The binder covers a surface of the GIY-YIG domain-containing protein from Caudoviricetes where beta strands lie beside a helix. The strands offer aromatic and small hydrophobic side chains, an acidic group and exposed backbone, while the helix mixes nonpolar patches with hydrogen-bonding groups. All structures and outcomes here are computed rather than measured, with each binding verdict drawn from an assessment of the predicted interface.

The target sequence is: MDSDSNAGVYVLRLEHGKWYVGYSADLAHRLDRHTRGGGAAGWTRTHKVLEVYAVVRGVGKDYEREATLSLMRQCGWENVRGAGWCCEYLAHPPKALRS

The starting binder, a nanobody, is: EVQLVESGGGLVQAGGSLRLSCVASGIGFKLRHAAWYRQPPGNERDWVATILFDVTKYADSVKGRFTVSRDNAKNTLYLQMNSLEPEDTATYYCWDRDSNIWGQGTLVTVSS

Predicted starting complex, target first:
Amino acid sequence: MDSDSNAGVYVLRLEHGKWYVGYSADLAHRLDRHTRGGGAAGWTRTHKVLEVYAVVRGVGKDYEREATLSLMRQCGWENVRGAGWCCEYLAHPPKALRS
Amino acid sequence: EVQLVESGGGLVQAGGSLRLSCVASGIGFKLRHAAWYRQPPGNERDWVATILFDVTKYADSVKGRFTVSRDNAKNTLYLQMNSLEPEDTATYYCWDRDSNIWGQGTLVTVSS
Repeated sequence: MDSDSNAGVYVLRLEHGKWYVGYSADLAHRLDRHTRGGGAAGWTRTHKVLEVYAVVRGVGKDYEREATLSLMRQCGWENVRGAGWCCEYLAHPPKALRS
Repeated sequence: EVQLVESGGGLVQAGGSLRLSCVASGIGFKLRHAAWYRQPPGNERDWVATILFDVTKYADSVKGRFTVSRDNAKNTLYLQMNSLEPEDTATYYCWDRDSNIWGQGTLVTVSS
């Protein structure tokens, strides 16, 4: 059964020590666009994709959120985007990092 | 260089528990994307569990019985195995994605 195998969370390692965490219902198509540079917005345009660091299939947006927050804790919130924190500029650390 | 050394394997009766450790040594390792695999006797190596940053995922066959954790201060990855069954008998390996290094393995034997 392939329904969950095509959806999931991915983590991109970017230039300049930056990271992006995303969710897609069509992982293959989304990752292909990122690695070709097509469909890139703001953050991944400013910090080009160096590699697809991780792909976790069969998980949803809760996983995406927790992975984004965990990576922010490890690498600094300024260096990570994803899960609703997609603006190139964040004035403050996400409140969720405090818990 | 990074080295991974598993320990904690042994003989245990069905229903018992073991905690495996995977100690990472070397410059700059973080175990931020790491996994446990196992190889039952005469079979292929199977995925058991992954830790990505602090988020975990488990194979269906071990869900609810096994727990992965990491102690960053000790550079150690753990696999807590509860309610062990004979089919859990295998050599257990840890793997670190960043270094792409495998440990040597630790044998777990679950008797009925």

Numbering is sequential along each chain and follows no antibody scheme. Of the binder's three variable loops, CDR1 and CDR3 meet the strands around target Tyr53, and CDR2 reaches across to the helix. Each round mutates the incumbent, the best design so far.

## Round 1: CDR2

One would expect the p.Leu52Pro, p.Phe53Leu, p.Val55Ala variant to bind far more weakly than the starting design. In the incumbent, Leu52 rests on target Ala54, Phe53 on target Val11, Tyr53, Ser70, Leu71 and Gln74, and Val55 on target Tyr63, Glu66 and Ala67. The variant has no reliable pose. Smaller side chains plausibly surrender hydrophobic contact, and proline may distort the loop.

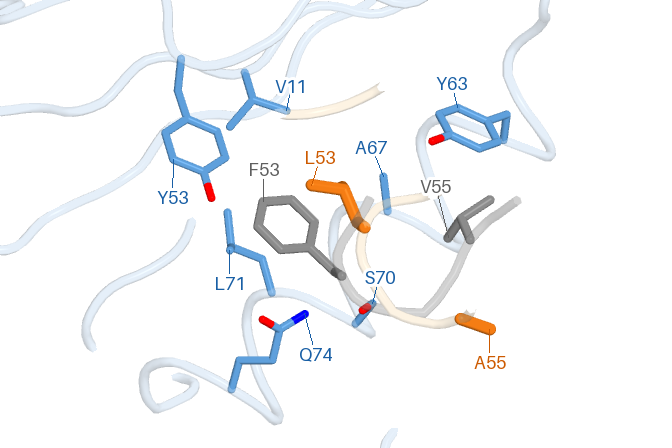
Binder p.Phe53Leu and p.Val55Ala near target Val11, Tyr63 and Leu71, with old side chains gray, new ones orange and target residues blue. Throughout, dashed lines are the polar contacts of just the one model drawn; the text follows the consensus of the predictions, so the two can differ.

## Round 2: CDR1 and CDR2

With p.Arg32Gly and p.Phe53His, predicted binding falls far short of the incumbent's. Binder Arg32 lies against target Trp19 and hydrogen-bonds to target Tyr53, which a glycine has no side chain to do. Histidine keeps a ring at binder position 53 but brings polarity to a largely nonpolar patch. Either change could explain why the model cannot place the binder confidently.

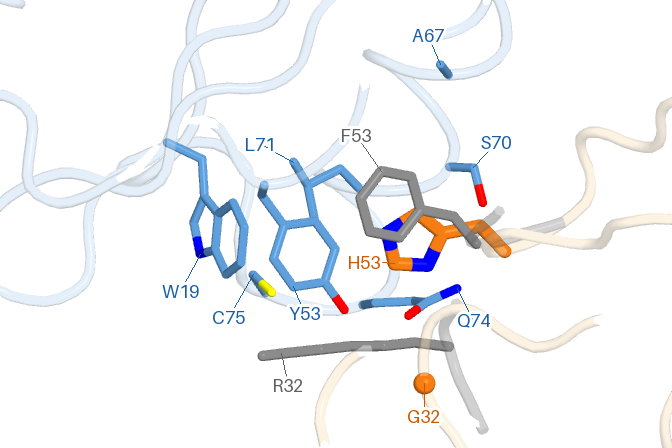
Binder p.Phe53His and p.Arg32Gly, laid onto the earlier pose, near target Trp19, Tyr53 and Leu71.

## Round 3: CDR2

The p.Phe53Leu, p.Asp54Glu form is predicted to grip the target much less tightly. Binder Asp54 hydrogen-bonds to target Ser70 through both backbone and side chain. Glutamate keeps the charge but may overreach this partner, while leucine lacks the broad face of phenylalanine. No dependable pose remains to tell these effects apart.

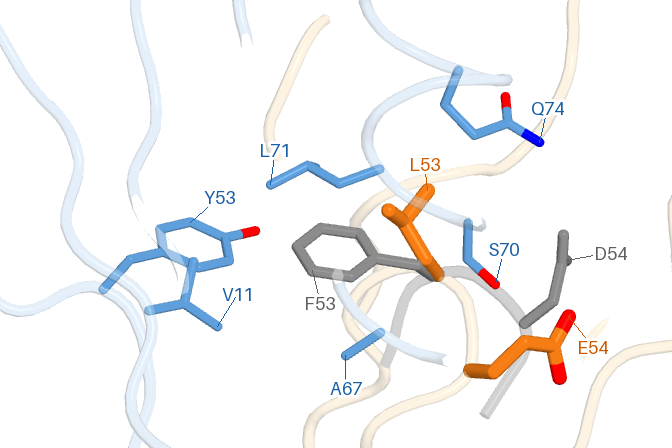
Binder p.Phe53Leu and p.Asp54Glu near target Val11, Ser70 and Leu71.

## Round 4: CDR1 and CDR2

The p.Arg32Tyr, p.Phe53Ile variant should, by prediction, bind far more weakly. Its placement is uncertain, leaving no trustworthy counterpart to the old contacts with target Trp19, Tyr53 and the helix. Branched isoleucine may fit poorly where a flat ring lay, although the tyrosine could also be responsible.

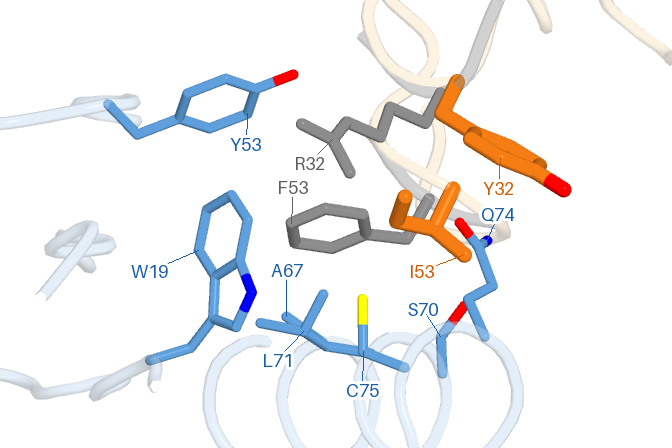
Binder p.Phe53Ile and p.Arg32Tyr, laid onto the earlier pose, near target Trp19, Tyr53 and Leu71.

## Round 5: CDR1 and CDR2

The p.His33Phe, p.Lys57Phe variant underperforms the incumbent in predicted binding. Binder Phe33 covers target Tyr53 and Ala54, as histidine did. Binder Phe57 keeps contact with target Val56 and Val59 and adds Tyr63, but cannot make lysine's hydrogen bond to the backbone of target Arg57. The bond from binder Arg32 to target Tyr53 also disappears. Extra packing apparently fails to repay the polar losses.

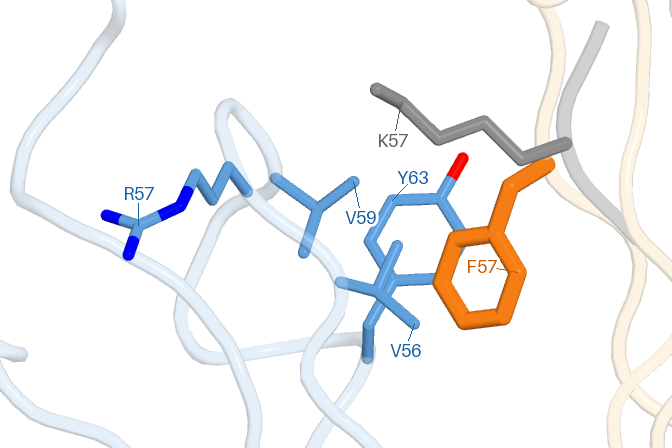
Binder p.Lys57Phe near target Val56, Arg57, Val59 and Tyr63.

## Round 6: CDR1 and CDR3

The p.His33Phe, p.Ser99Ala form is predicted to grip more tightly and becomes the incumbent. Binder Phe33 again sits on target Tyr53 and Ala54, where a nonpolar ring may be more suitable than histidine. Position 99 has no steady contact before or after. Binder Arg32 again loses its hydrogen bond, and Lys57 leaves target Val56. The contrast with round 5 suggests that Lys57 is worth keeping, though Ala99 may also contribute.

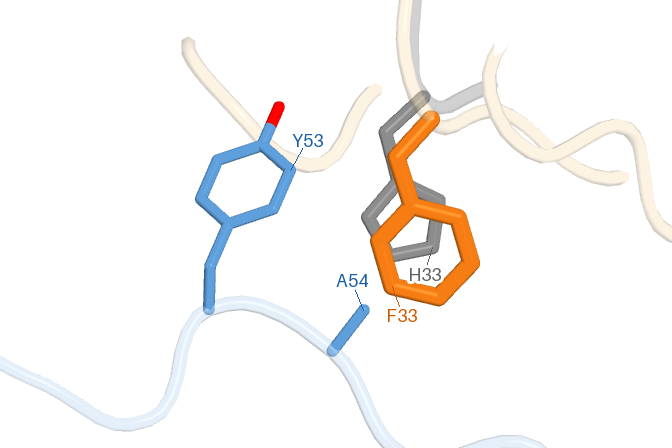
Binder p.His33Phe beside target Tyr53 and Ala54.

## Round 7: CDR2 and CDR3

One would expect the p.Leu52Val, p.Arg97Trp, p.Asp98Phe variant to bind far more weakly than the incumbent. Binder Leu52 only grazes the target at this stage. Arg97, however, forms a salt bridge with target Glu51 and a hydrogen bond to the backbone of target Tyr53, a residue that binder Asp98 also hydrogen-bonds. Bulky aromatics probably cannot reproduce this polar network, and no convincing pose emerges.

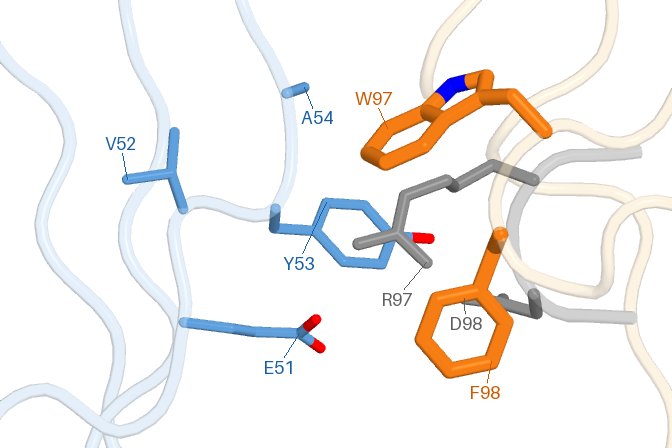
Binder p.Arg97Trp and p.Asp98Phe, laid onto the earlier pose, near target Glu51 and Tyr53.

## Round 8: CDR1

With p.Gly28Thr and p.Leu31Phe, predicted binding surpasses the incumbent's, and both mutations are carried forward. Neither position touches the target consistently, before or after. Elsewhere, binder Phe33 gains target Val56 and Leu52 settles on target Val11, while Phe53 leaves target Tyr53. The effect seems indirect, perhaps through the shape of CDR1, since threonine allows less backbone freedom than glycine.

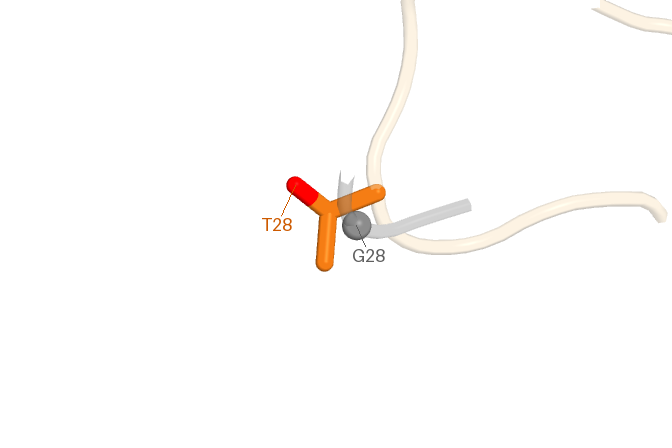
Binder p.Gly28Thr, with no target residue close enough to be drawn.

## Round 9: CDR1

The p.Thr28Gly, p.Phe33His form is predicted to grip much less tightly. Both mutations restore starting residues. Position 28 stays clear of the target, and His33 keeps target Tyr53 and Ala54 but misses Val56. Binder Leu52 and Phe53 move toward target Tyr53, losing target Val11 and Ala67 respectively, and binder Val55 loses a backbone hydrogen bond to target Tyr63. Thr28, Phe33 or both may therefore help seat CDR2.

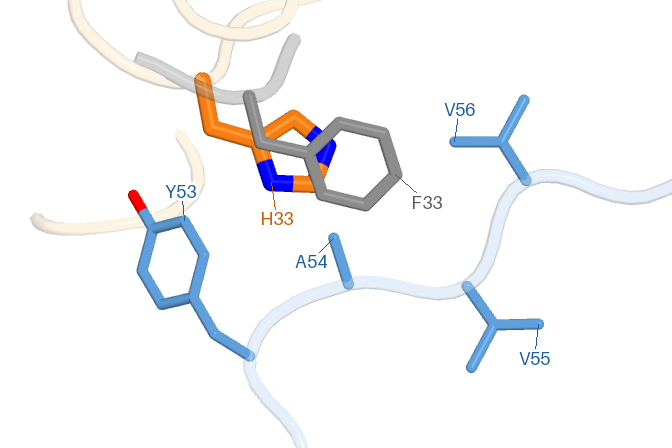
Binder p.Phe33His near target Tyr53, Ala54 and Val56.

## Round 10: all three loops

Far weaker binding is expected of the p.Phe33Thr, p.Phe53Gln, p.Arg97Ser variant. It gives up the ring over the target's strands, the ring against target Val11, Ala67, Leu71 and Gln74, and the charge paired with target Glu51. The pose becomes unreliable, and with so much removed at once, no single loss can be blamed.

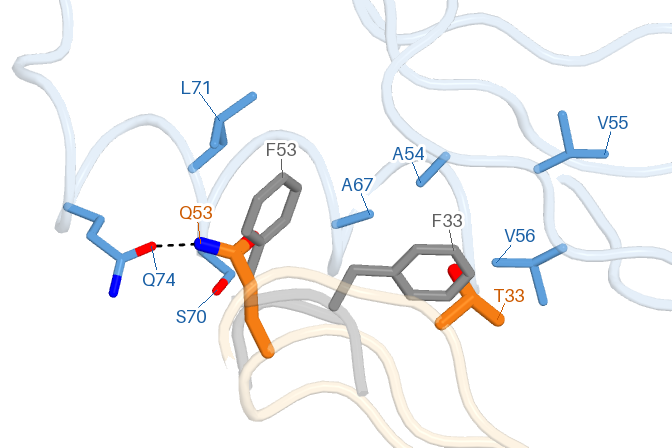
Binder p.Phe53Gln and p.Phe33Thr near target Ala54, Val56, Ala67 and Leu71.

## Round 11: CDR1 and CDR2

In predicted binding, the p.Arg32Phe, p.Phe33Tyr, p.Phe53Tyr variant trails the incumbent by a wide margin. Binder Arg32, which in the incumbent once more hydrogen-bonds to target Tyr53 and touches Trp19, gives way to a nonpolar ring, and both packing rings gain hydroxyls. Crowding or an unpartnered hydroxyl is conceivable, but there is no credible pose to show the cause.

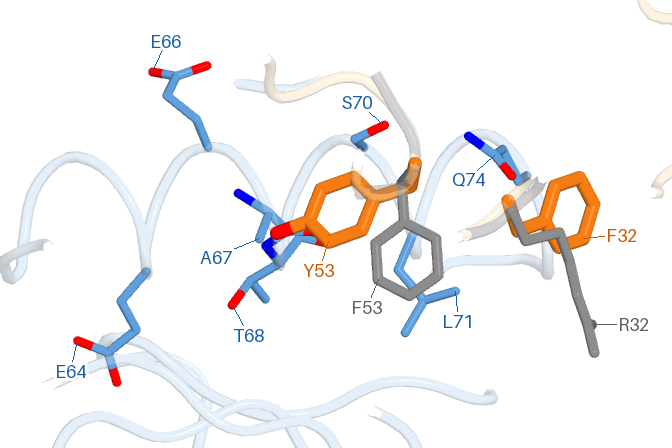
Binder p.Phe53Tyr and p.Arg32Phe, laid onto the earlier pose, near target Ala67, Ser70 and Leu71.

## Round 12: CDR2

The p.Leu52Ile, p.Asp54Ser form is modelled as gripping far less tightly. Binder Ile52 trades target Val11 for Val56 and makes a backbone hydrogen bond to target Tyr63. Ser54 merely brushes target Tyr63 and Glu66, without aspartate's bonds to target Ser70. Binder Arg32 gains target Gln74, but Phe33 loses target Val56, and binder Val55 loses both Glu66 and its bond to Tyr63 on the target. Losing the attachment at Ser70 plausibly unsettles the loop.

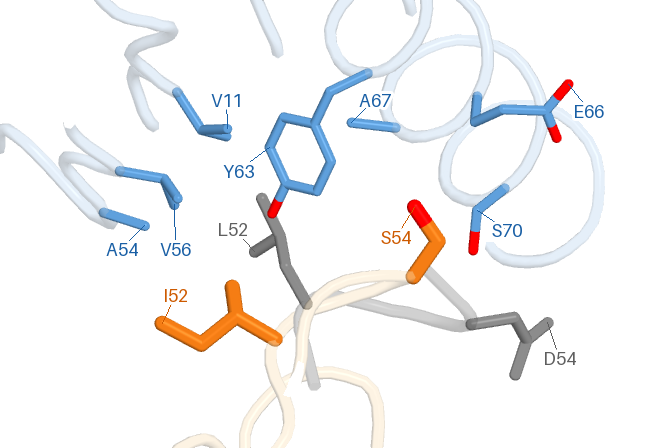
Binder p.Leu52Ile and p.Asp54Ser near target Val11, Val56, Tyr63 and Ser70.

## Round 13: CDR1 and CDR2

One would expect the p.Arg32Lys, p.Phe53Gln, p.Val55Thr variant to bind much more weakly. Lysine keeps the charge near target Trp19 but lacks arginine's flat end group. Glutamine and threonine put polar groups where the binder packed against target Leu71, Ala67 and Tyr63. Burying such groups without partners is costly, which may be why no stable placement is found.

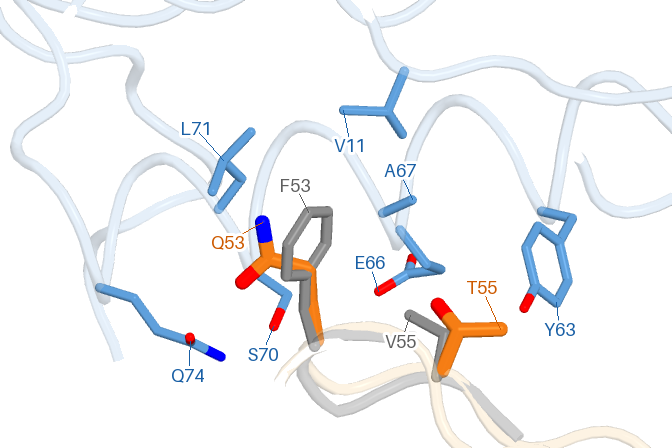
Binder p.Phe53Gln and p.Val55Thr, laid onto the earlier pose, near target Tyr63, Ala67 and Leu71.

## Round 14: CDR1 and CDR2

The p.Phe29Leu, p.Arg32Asn, p.Phe53Tyr variant outperforms the incumbent in predicted binding and replaces it. Binder position 29 makes no steady contact either way. Asn32 gives up arginine's contacts and only skims target Tyr53 and Gln74. Binder Tyr53 leaves target Val11 and Ala67 to lie on Leu71, Gln74 and Cys75, while binder Asp54 and framework Arg70 gain hydrogen bonds to target Gln74.

These bonds may underlie the improvement. The same tyrosine belongs to a much poorer variant in round 11, so its value may depend on the neighboring CDR1 residues.

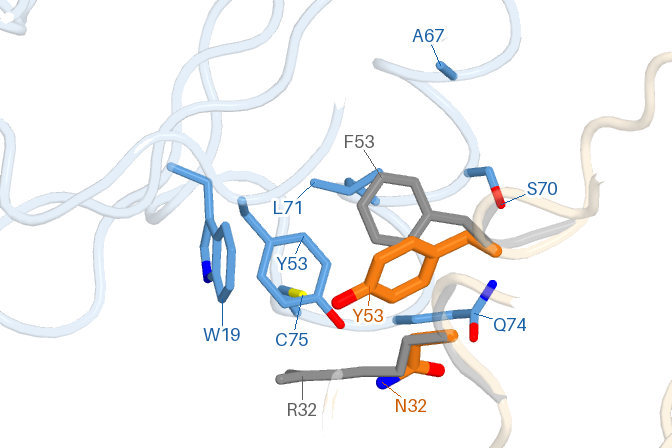
Binder p.Phe53Tyr and p.Arg32Asn near target Trp19, Leu71, Gln74 and Cys75.

## Round 15: CDR2

The p.Asp54Tyr, p.Thr56Asn form is predicted to hold the target far less tightly, and its pose is indeterminate. Binder Thr56 has only a glancing contact with target Tyr63, whereas Asp54 now bonds to both target Ser70 and Gln74. Replacing that compact carboxylate with a large ring seems the likelier cause.

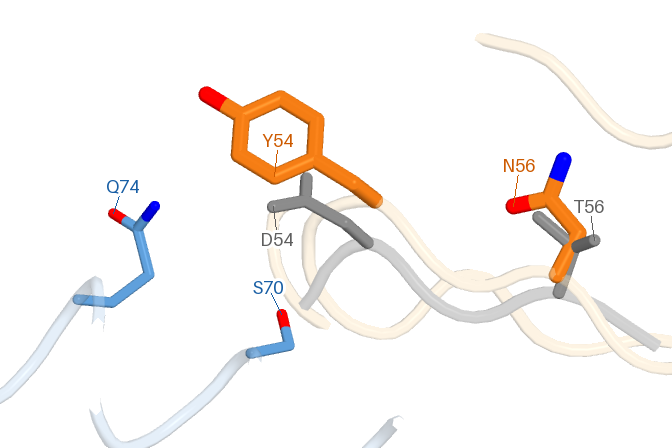
Binder p.Asp54Tyr and p.Thr56Asn near target Ser70 and Gln74.

## Round 16: CDR2 and CDR3

The p.Leu52Glu, p.Tyr53Phe, p.Arg97Lys variant is expected to bind far more weakly. The pose shifts: binder Glu52 leaves target Val11 to hydrogen-bond with Tyr63, and Phe53 slides toward target Val11, Tyr63 and Ala67. Lys97 keeps its contacts with target Tyr53 but loses the salt bridge to Glu51, so charge alone seems insufficient there.

Binder Asp54 loses its backbone bond to target Ser70 and its bond to Gln74, and binder Val55 its bond to target Tyr63. New contacts from binder Lys30 and Asn32 to target Gln74, and a salt bridge from Asp54 to target Arg73, apparently do not compensate.

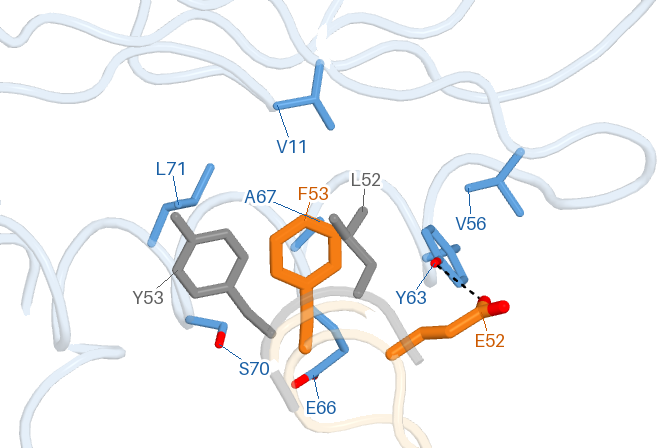
Binder p.Tyr53Phe and p.Leu52Glu near target Val11, Tyr63 and Ala67.

## Round 17: CDR2

Predicted binding of the p.Tyr53Arg, p.Asp54His variant lags far behind the incumbent's. A flexible cation replaces the ring on target Leu71, Gln74 and Cys75, and histidine replaces the carboxylate serving target Ser70 and Gln74. Both probably match the helix poorly, though the model yields no firm pose to confirm this.

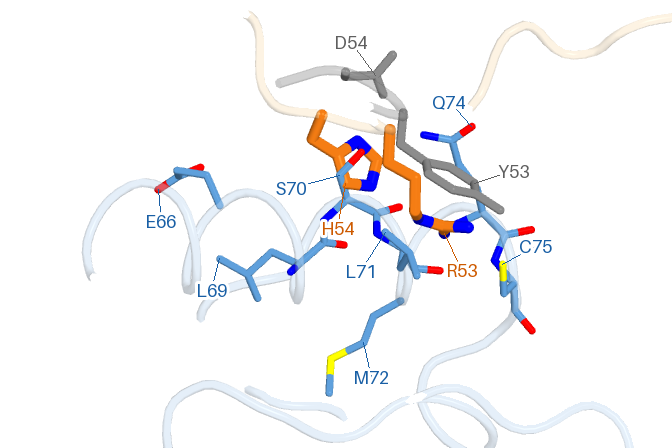
Binder p.Tyr53Arg and p.Asp54His, laid onto the earlier pose, near target Ser70, Leu71 and Gln74.

## Round 18: CDR2 and CDR3

The p.Tyr53Phe, p.Asp54Leu, p.Arg97Ile form is predicted to grip much less tightly and cannot be positioned with confidence. Phenylalanine preserves the ring, but leucine and isoleucine have no side-chain groups for bonding to target Ser70, Gln74 or Glu51. Stripping polar attachments from both helix and strand is a plausible explanation.

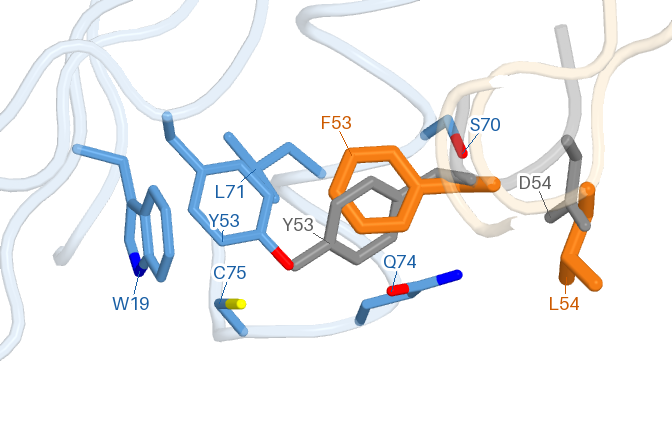
Binder p.Tyr53Phe and p.Asp54Leu near target Ser70, Leu71 and Gln74.

## The resulting binder

The best design overall comes from round 14: EVQLVESGGGLVQAGGSLRLSCVASGITLKFNFAAWYRQPPGNERDWVATILYDVTKYADSVKGRFTVSRDNAKNTLYLQMNSLEPEDTATYYCWDRDANIWGQGTLVTVSS

It carries p.Gly28Thr, p.Phe29Leu, p.Leu31Phe, p.Arg32Asn, p.His33Phe, p.Phe53Tyr and p.Ser99Ala. Its predicted binding is far better than that of the start, and its modelled interface is confident, including a framework contact from binder Trp47 to target Asp2.

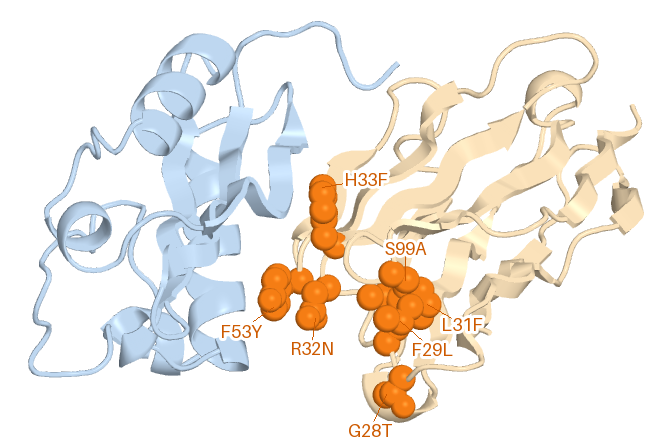
The whole final complex, with the target pale blue, the binder pale orange and side chains that differ from the start as orange spheres.

## What the target asks of a binder

On the strands, the predictions favor phenylalanine at binder position 33 over target Tyr53, Ala54 and Val56, and leucine at 52 against target Val11. Around these they favor polar partners: binder Arg97 for target Glu51 and the Tyr53 backbone, Asp98 for target Tyr53, and Lys57 for the backbone of target Arg57.

On the helix, they favor an aromatic ring at binder position 53, tyrosine in the best design, against target Leu71, Gln74 and Cys75. Binder Asp54 supplies a short carboxylate for target Ser70 and Gln74, with framework Arg70 also bonding to Gln74, and binder Val55 provides a compact nonpolar contact with target Tyr63, Glu66 and Ala67. Binder position 32 tolerates a small polar residue, and CDR1 positions away from the target may matter through loop shape.

The predictions disfavor variants that abandon the six-membered ring at binder position 53, put smaller or polar residues at 55, or replace Asp54 or Arg97, even with the same charge. Exchanging polar attachments for hydrophobic bulk also fares poorly. Since every round combines mutations, these preferences rest on recurring patterns rather than isolated tests.